# Redesigning a minibinder against a single-stranded DNA-binding protein

The target was a single-stranded DNA-binding protein from Eubacteriales.

Target sequence: MNCVSLVGRLTKDPELRYIPGSGTPVATFTIAIDRDYSKKDGTKDTDFIFIEVMGKTAEYVSSYITKGRLVSIQGSIRVDNYQDQSGERKNFTKVSAKRVKSLSSIKKSAIEEPEFQPIDDNDVPF

Starting binder: GLSEEDRENVKFLADAILGYQYGEDEEFMSILKQYLSPEQIRLLFAAYQQVIYGEMSEEEAMRRLAPFREDFRRAARRLRERLRARAAQ

Computed backbone of the complex, before any changes:
Amino acid sequence: MNCVSLVGRLTKDPELRYIPGSGTPVATFTIAIDRDYSKKDGTKDTDFIFIEVMGKTAEYVSSYITKGRLVSIQGSIRVDNYQDQSGERKNFTKVSAKRVKSLSSIKKSAIEEPEFQPIDDNDVPF
Amino acid sequence: GLSEEDRENVKFLADAILGYQYGEDEEFMSILKQYLSPEQIRLLFAAYQQVIYGEMSEEEAMRRLAPFREDFRRAARRLRERLRARAAQ
């Protein structure tokens, strides 16, 4: 069984691409997750988890999910193996997301009556 | 330096290879192999993946791939021609 559940905030807006031929959408982004404990100097470590989404969910994410958004992720861990230019074997761990759910509103305080585009950090993202 | 078109070609080819790794479009990979050596395909995909994962800057990746830009242009042109032919069917 390969299943992971994560809650974190996007570090940047998602990148959206389309696989040539099929047109399958692919969105990639990174979420930041603070660890539960503080280091000895009182600061907290943050984990940065790469997320890859395909299909209709990718278009949703790229259209509605932006930097700083709190999201929940359900998916599976994938480990990509490749060789760099010197021939050294490398691996990279990512999460292949099956579900992405926004846990924060696009609009401030407009829960049941959204009226207009929200503004983040004194501005609404457009 | 590399043009915006060259950057688009690298991304386009890398996305075609990504699709093949997800079991999509074996025809496109066959076309790539006609224009690119196995080493060029490996380097293209590895560099682009490292950019996506934040292990390499886009500028550095394009610098490493610059010697192959003409091969990438030819491969990308051929793939786009094939895509257009499919859309016309």

None of these binders was made or tested; every structure and effect on binding is a prediction.

## 1. Y22E+D25M+A46M

The binder's Tyr22, on helix 1, hydrogen-bonded to the target's Glu52 and Lys94 and lay against Met54. Binder loop residue Asp25 grazed the target's Pro20 to Ser22 loop, and Ala46, on helix 3, touched target Tyr82.

Predicted binding was far weaker, so the starting design remained the baseline. No reliable binding arrangement emerged. Putting a negative charge beside target Glu52 was a plausible cause, though the three changes could not be separated.

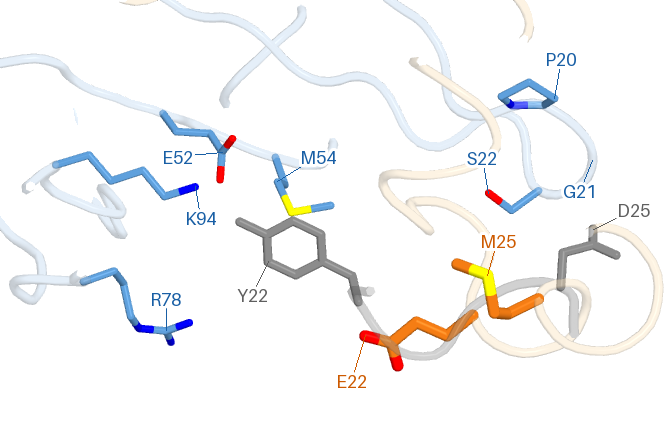
Y22E and D25M overlaid on the earlier pose near target Pro20, Glu52 and Lys94, with old side chains gray, new ones orange and target residues blue. The close-ups each come from a single predicted structure, whose polar contacts are dashed; the description keeps to bonds found in a majority of the models.

## 2. D15L

Asp15, on binder helix 1, formed a salt bridge with the target's Arg17 and also touched its Pro20. Leucine was predicted to be tolerated, without benefit, and was not kept. It still met both residues, suggesting that nonpolar contact could make up for the lost charge pair.

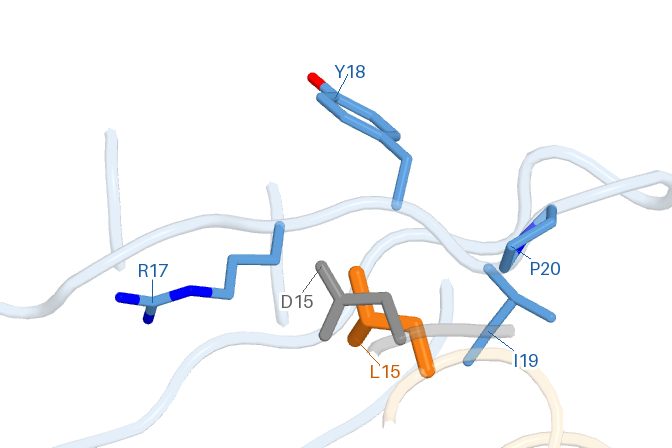
D15L beside target Arg17 and Pro20.

## 3. E27D+L32I+F45Y

The binder's Glu27 and Leu32, on helix 2, and Phe45, on helix 3, had no lasting contact with the target. Together, the changes were predicted to boost binding greatly, and all three entered the baseline.

Tyr45 rested against target Asp80, and its hydroxyl offered a hydrogen bond to target Lys94. Elsewhere, binder Leu18 reached target Ile19, and binder Gln21 and Tyr22 gained hydrogen bonds to target Asp80 and Ser96 respectively, while some other packing was lost. As the only new residue in steady contact, Tyr45 was the likeliest contributor, but it was never tried alone.

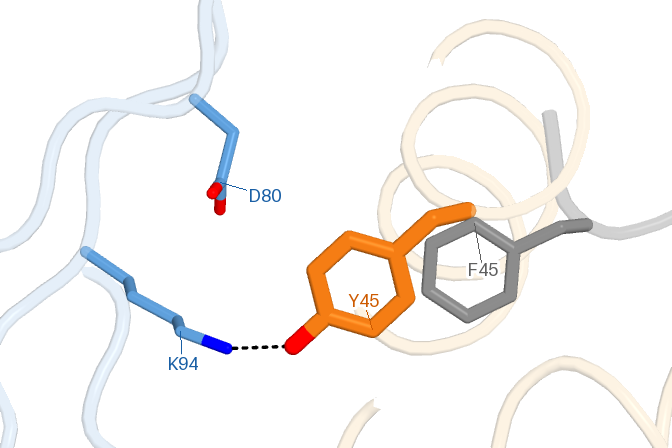
F45Y with target Asp80 and Lys94.

## 4. F68S

Phe68 sat in a binder loop, making no consistent contact with the target. With serine, predicted binding was essentially unchanged, and the baseline stood. Serine did not engage the target either, so the large ring appeared dispensable.

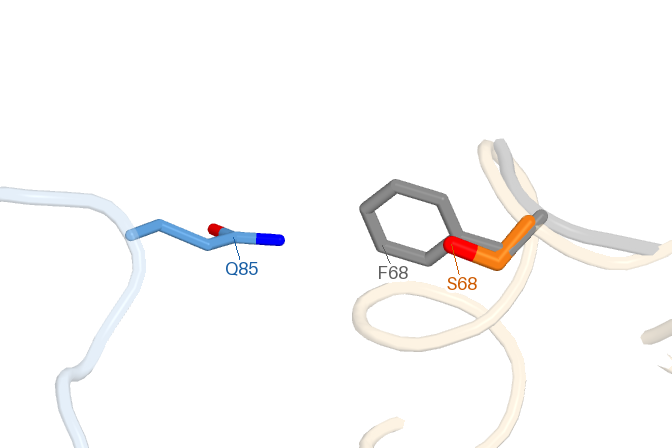
F68S shown with target Gln85.

## 5. D15L

This change returned on the updated baseline, where binder Asp15 still paired with target Arg17 and touched Pro20. Again it was predicted to be neutral and was not carried forward. Leucine kept the packing, and binder Tyr48 gained a hydrogen bond to target Arg17, perhaps helping to offset the missing salt bridge.

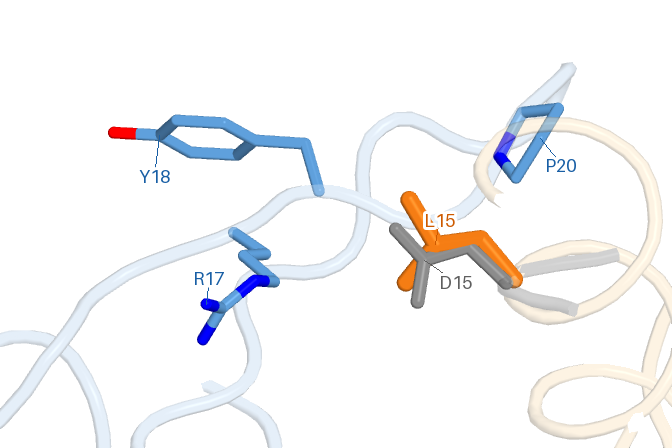
D15L near target Arg17, Tyr18 and Pro20.

## 6. G19Y+Y22T+Y53M

On binder helix 1, Gly19 brushed target Ile19, while Tyr22 hydrogen-bonded to the target's Glu52 and Ser96 and contacted its Met54 and Arg78. Tyr53, on helix 3, nestled among target Thr28, Phe50, Ile51 and Phe92, hydrogen-bonding to the Ile51 backbone.

The combination was predicted to be severely damaging and was dropped. The binder could not be placed with confidence. Losing two well-connected rings may have been responsible, as may crowding where glycine had been.

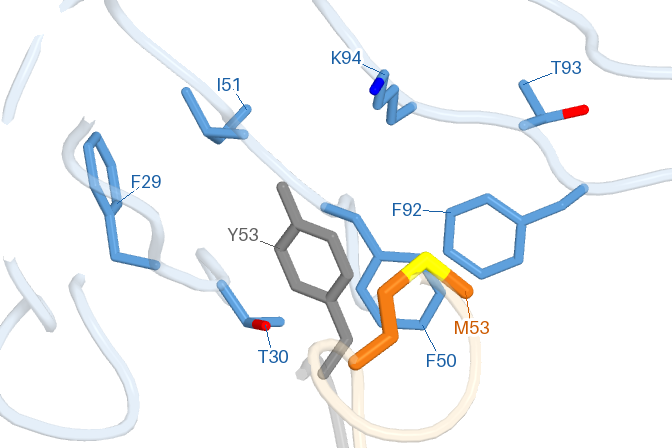
Y53M overlaid on the earlier pose, among target Phe50, Ile51 and Phe92.

## 7. Q21K

Gln21, on binder helix 1, hydrogen-bonded to target Asp80. Lysine was predicted to diminish binding sharply, so glutamine stayed.

Despite its positive charge, lysine found no steady partner in Asp80 or elsewhere on the target. The binder shifted: its Leu18 left target Ile19 and Val26, and its Tyr22 lost packing against target Glu52. Repulsion from nearby target Arg78 may have prompted the move, and new contacts with target Pro20, Gln83 and Gln85 apparently did not compensate.

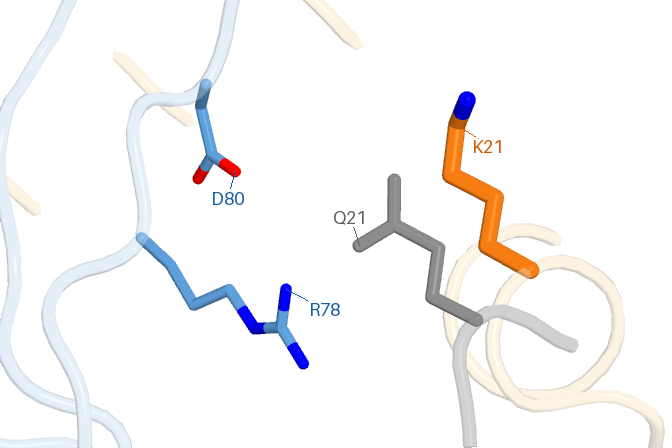
Q21K with target Arg78 and Asp80.

## 8. R64Q

Arg64, on binder helix 4, only skimmed Gln85 in a target loop. Glutamine was predicted to stabilize the complex, and it joined the baseline.

Gln64 settled against Gln85, with hydrogen bonds involving each residue's backbone, and binder Pro67 also came into contact there. The shorter, neutral amide, able to both donate and accept hydrogen bonds, probably fitted this loop better. Binder Gln21 and Gln49 lost their hydrogen bonds to target Asp80, suggesting that those were not essential.

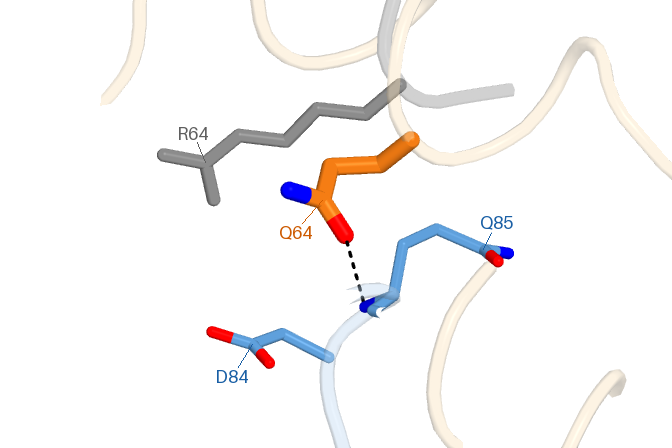
R64Q beside target Asp84 and Gln85.

## 9. F12L

Phe12, on binder helix 1, leaned on target Pro20. The change left predicted binding about the same, and phenylalanine was retained. Leucine reached the same proline, so a nonpolar side chain seemed sufficient, with or without a ring.

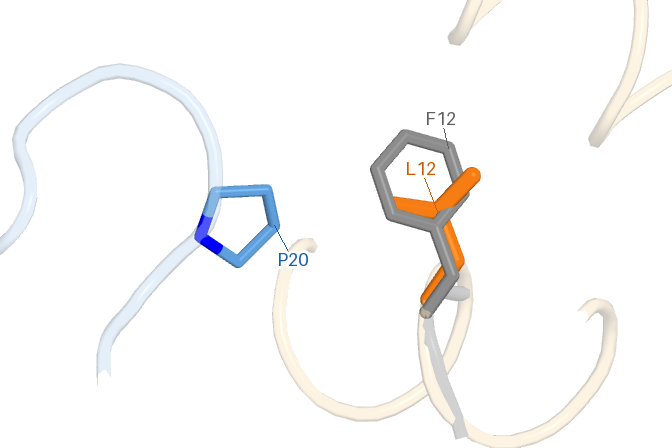
F12L against target Pro20.

## 10. L18E+Y53F+P67Q

Leu18, on binder helix 1, contacted target Ile19, Val26 and Glu52. Binder Tyr53 sat by target Phe50 and Phe92, bonded to the Ile51 backbone, and binder loop residue Pro67 touched target Gln85.

This design was predicted to destabilize the complex greatly and was set aside. Glu18 formed salt bridges with target Arg17 and Lys94, but lay close to the like charge of Glu52. Phe53 kept the packing without the hydrogen bond, and binder Gln67 and Gln64 no longer pressed against Gln85. Any of these costs could have outweighed the new salt bridges.

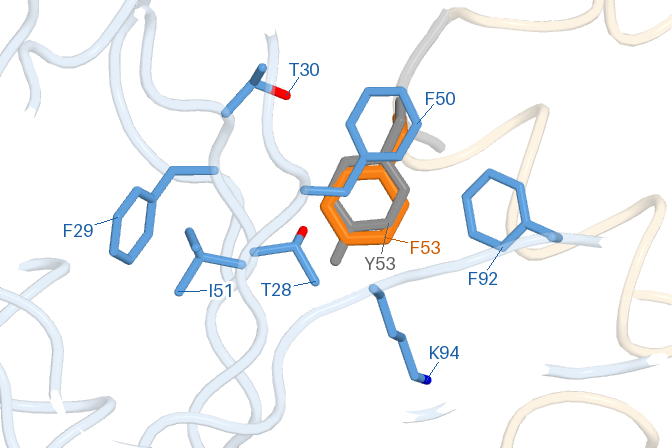
Y53F among target Thr28, Phe50, Ile51 and Phe92.

## 11. L18Y

Here binder Leu18 alone was changed, at its seat against target Ile19, Val26 and Glu52. Predicted binding was much weaker, and leucine stayed.

Tyrosine hydrogen-bonded to target Glu52 and Lys94 but gave up Ile19 and Val26. The binder moved, and its Tyr22 lost the bond to target Ser96. The larger ring probably could not fit where leucine had.

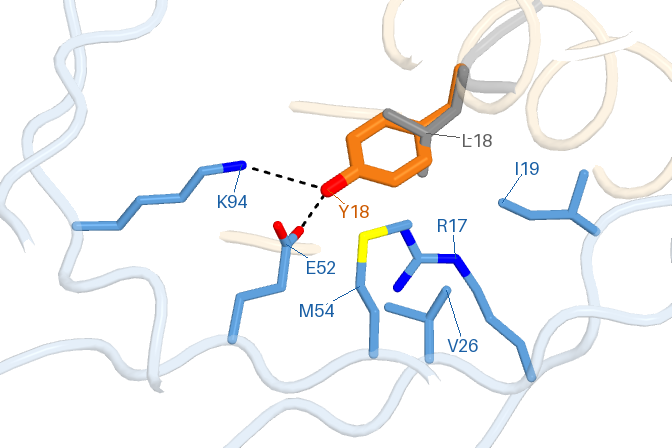
L18Y near target Ile19, Val26, Glu52 and Lys94, with the old binder overlaid on the new pose.

## 12. L18K

Lysine replaced binder Leu18 next to the target's nonpolar Ile19 and Val26 and acidic Glu52. It was predicted to be highly damaging and was rejected. No dependable pose was found. A possible pairing with Glu52 presumably could not repay the cost of burying a charge against nonpolar side chains.

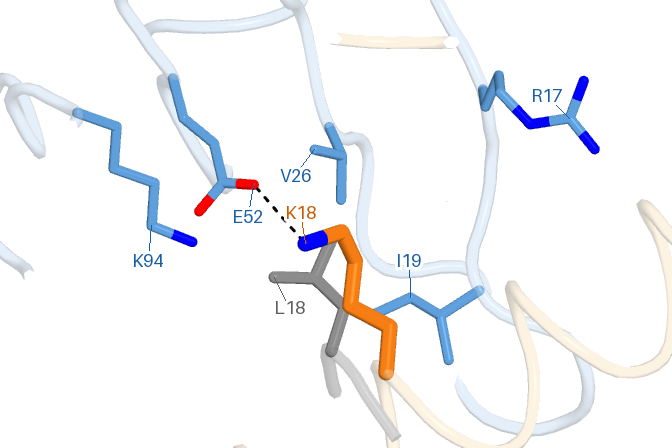
L18K with target Ile19, Val26 and Glu52.

## 13. L18M+Q21F+Y53K

Binder Leu18 covered target Ile19 and Val26, binder Gln21 now only grazed target Arg78 and Asp80, and binder Tyr53 lay against target Phe50 and Phe92.

The changes were predicted to diminish binding greatly, leaving the baseline in place. Without a trustworthy pose, contacts could not explain the result, though trading an aromatic ring for a charge beside two phenylalanines was a reasonable suspect.

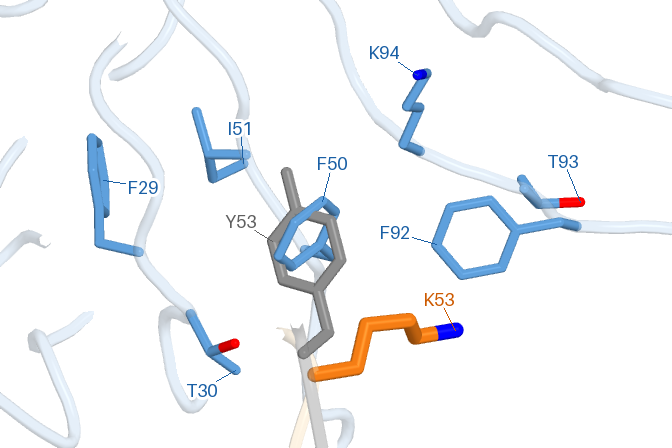
Y53K with target Phe50, Ile51 and Phe92.

## 14. Q49Y

Gln49, on binder helix 3, touched target Phe92 and hydrogen-bonded to target Lys94. With tyrosine, predicted binding was far weaker, so the change was discarded.

The ring instead bonded to target Glu52 and met Met54. Binder Tyr22 lost contact with target Arg78, as did binder Ile52 with target Thr28. The added bulk seemed to disturb its neighbors while giving up glutamine's own partners.

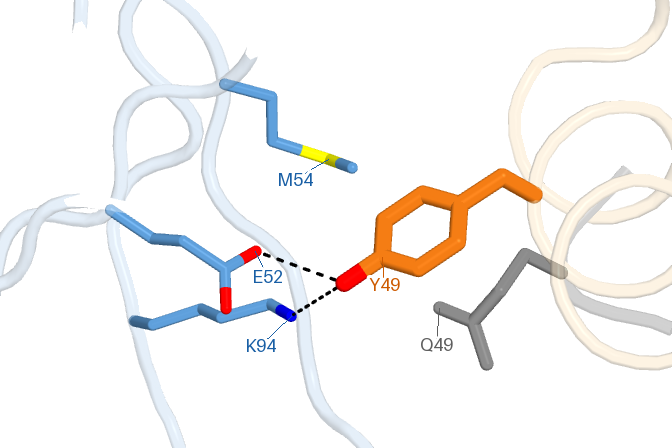
Q49Y near target Glu52, Met54 and Lys94, with the old binder overlaid on the new pose.

## 15. L18D+G19N+Y53F

Binder Leu18 and, more lightly, Gly19 touched target Ile19, while binder Tyr53 hydrogen-bonded to the target's Ile51 backbone. The trio was predicted to destabilize the complex severely, and none was kept.

The binder's placement was uncertain. Aspartate may have been repelled by target Glu52, but the larger residue at binder position 19 and the missing hydroxyl at 53 could also have mattered.

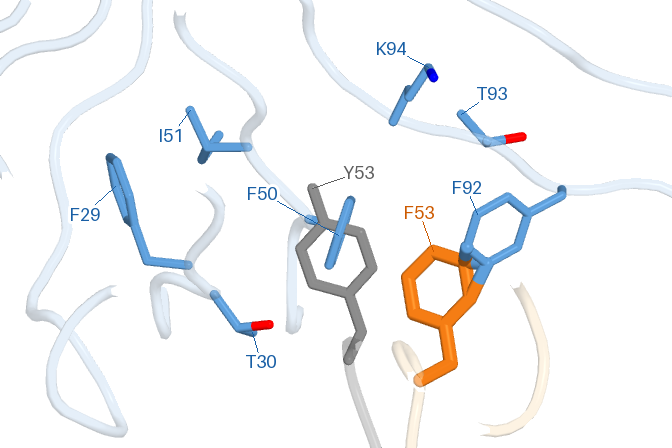
Y53F near target Phe50, Ile51 and Phe92.

## 16. D25R+A46M+Q49Y

Binder Asp25 skirted the target's Pro20 loop, binder Ala46 touched target Tyr82, and binder Gln49 engaged target Phe92 and Lys94. Predicted binding was much weaker, and the baseline held.

Arg25 found no steady partner, Met46 spread across target Asp80, Tyr82 and Phe92, and Tyr49 bonded to target Arg17. Binder Tyr22 again lost target Arg78. Since Q49Y alone had been predicted to be very damaging, it may have sufficed here.

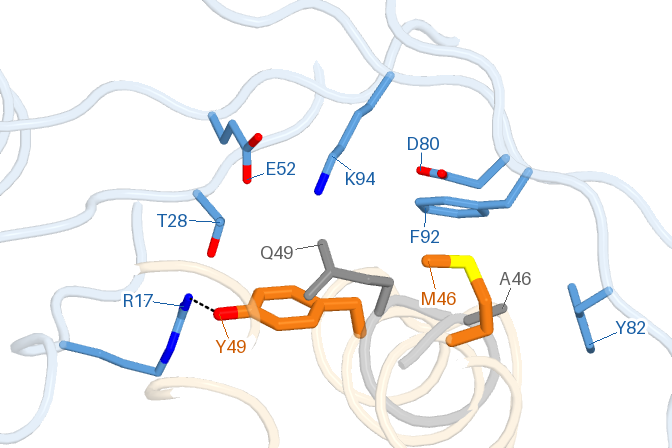
Q49Y and A46M with target Arg17, Asp80, Tyr82, Phe92 and Lys94.

## 17. G19V+E24S+R42M

Binder Gly19 sat just within reach of target Ile19. Glu24, in a binder loop, hydrogen-bonded to target Ser22 and Thr24, and Arg42, on helix 3, lay against target Tyr82.

These changes were predicted to be strongly damaging and were not adopted. No convincing pose emerged. Valine may have crowded Ile19, or serine may have been too short to preserve glutamate's bonds, but no change was isolated.

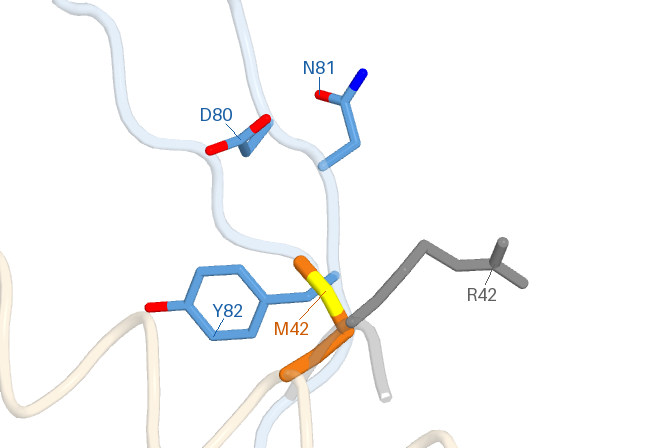
R42M beside target Asp80, Asn81 and Tyr82.

## What the predictions favored

The best was design 8, carrying E27D+L32I+F45Y+R64Q, with a confidently modelled interface and far stronger predicted binding than the start.

Final binder: GLSEEDRENVKFLADAILGYQYGEDEDFMSIIKQYLSPEQIRLLYAAYQQVIYGEMSEEEAMRQLAPFREDFRRAARRLRERLRARAAQ

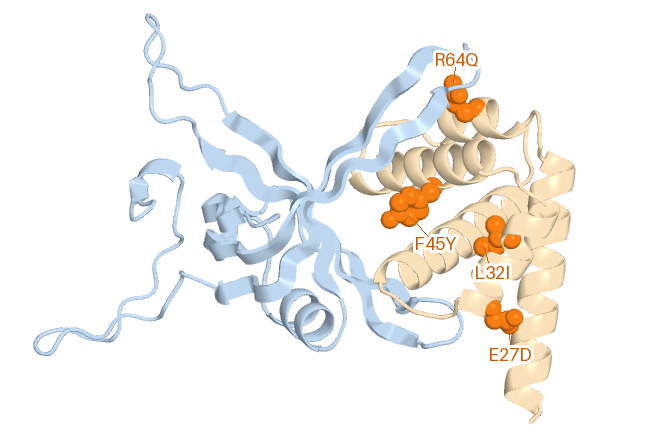
The final complex, with the target pale blue, the binder pale orange and side chains that differ from the start as orange spheres.

On binder helix 1, the predictions favored a medium-sized nonpolar residue, Leu18, against target Ile19 and Val26, and a neutral Gln21. Binder positions 12 and 15, around target Pro20, were more forgiving and both accepted leucine.

Across the target's strands, the favored binder used tyrosines that combined packing with hydrogen bonds: Tyr22 at target Glu52 and Ser96, Tyr45 at target Asp80 and Lys94, and Tyr53 at target Phe50, Ile51 and Phe92. These were only changed in combinations, so their individual worth remained an inference. Glutamine was preferred at binder position 49, facing target Phe92 and Lys94, and at 64, facing target Gln85.

The predictions argued against a charge or a bulky ring at binder position 18, lysine at 21 and tyrosine at 49. More tentatively, they discouraged replacing binder Gly19, Tyr22 or Tyr53. Above all, they favored keeping the nonpolar fit of Leu18 over trading it for new hydrogen bonds or salt bridges.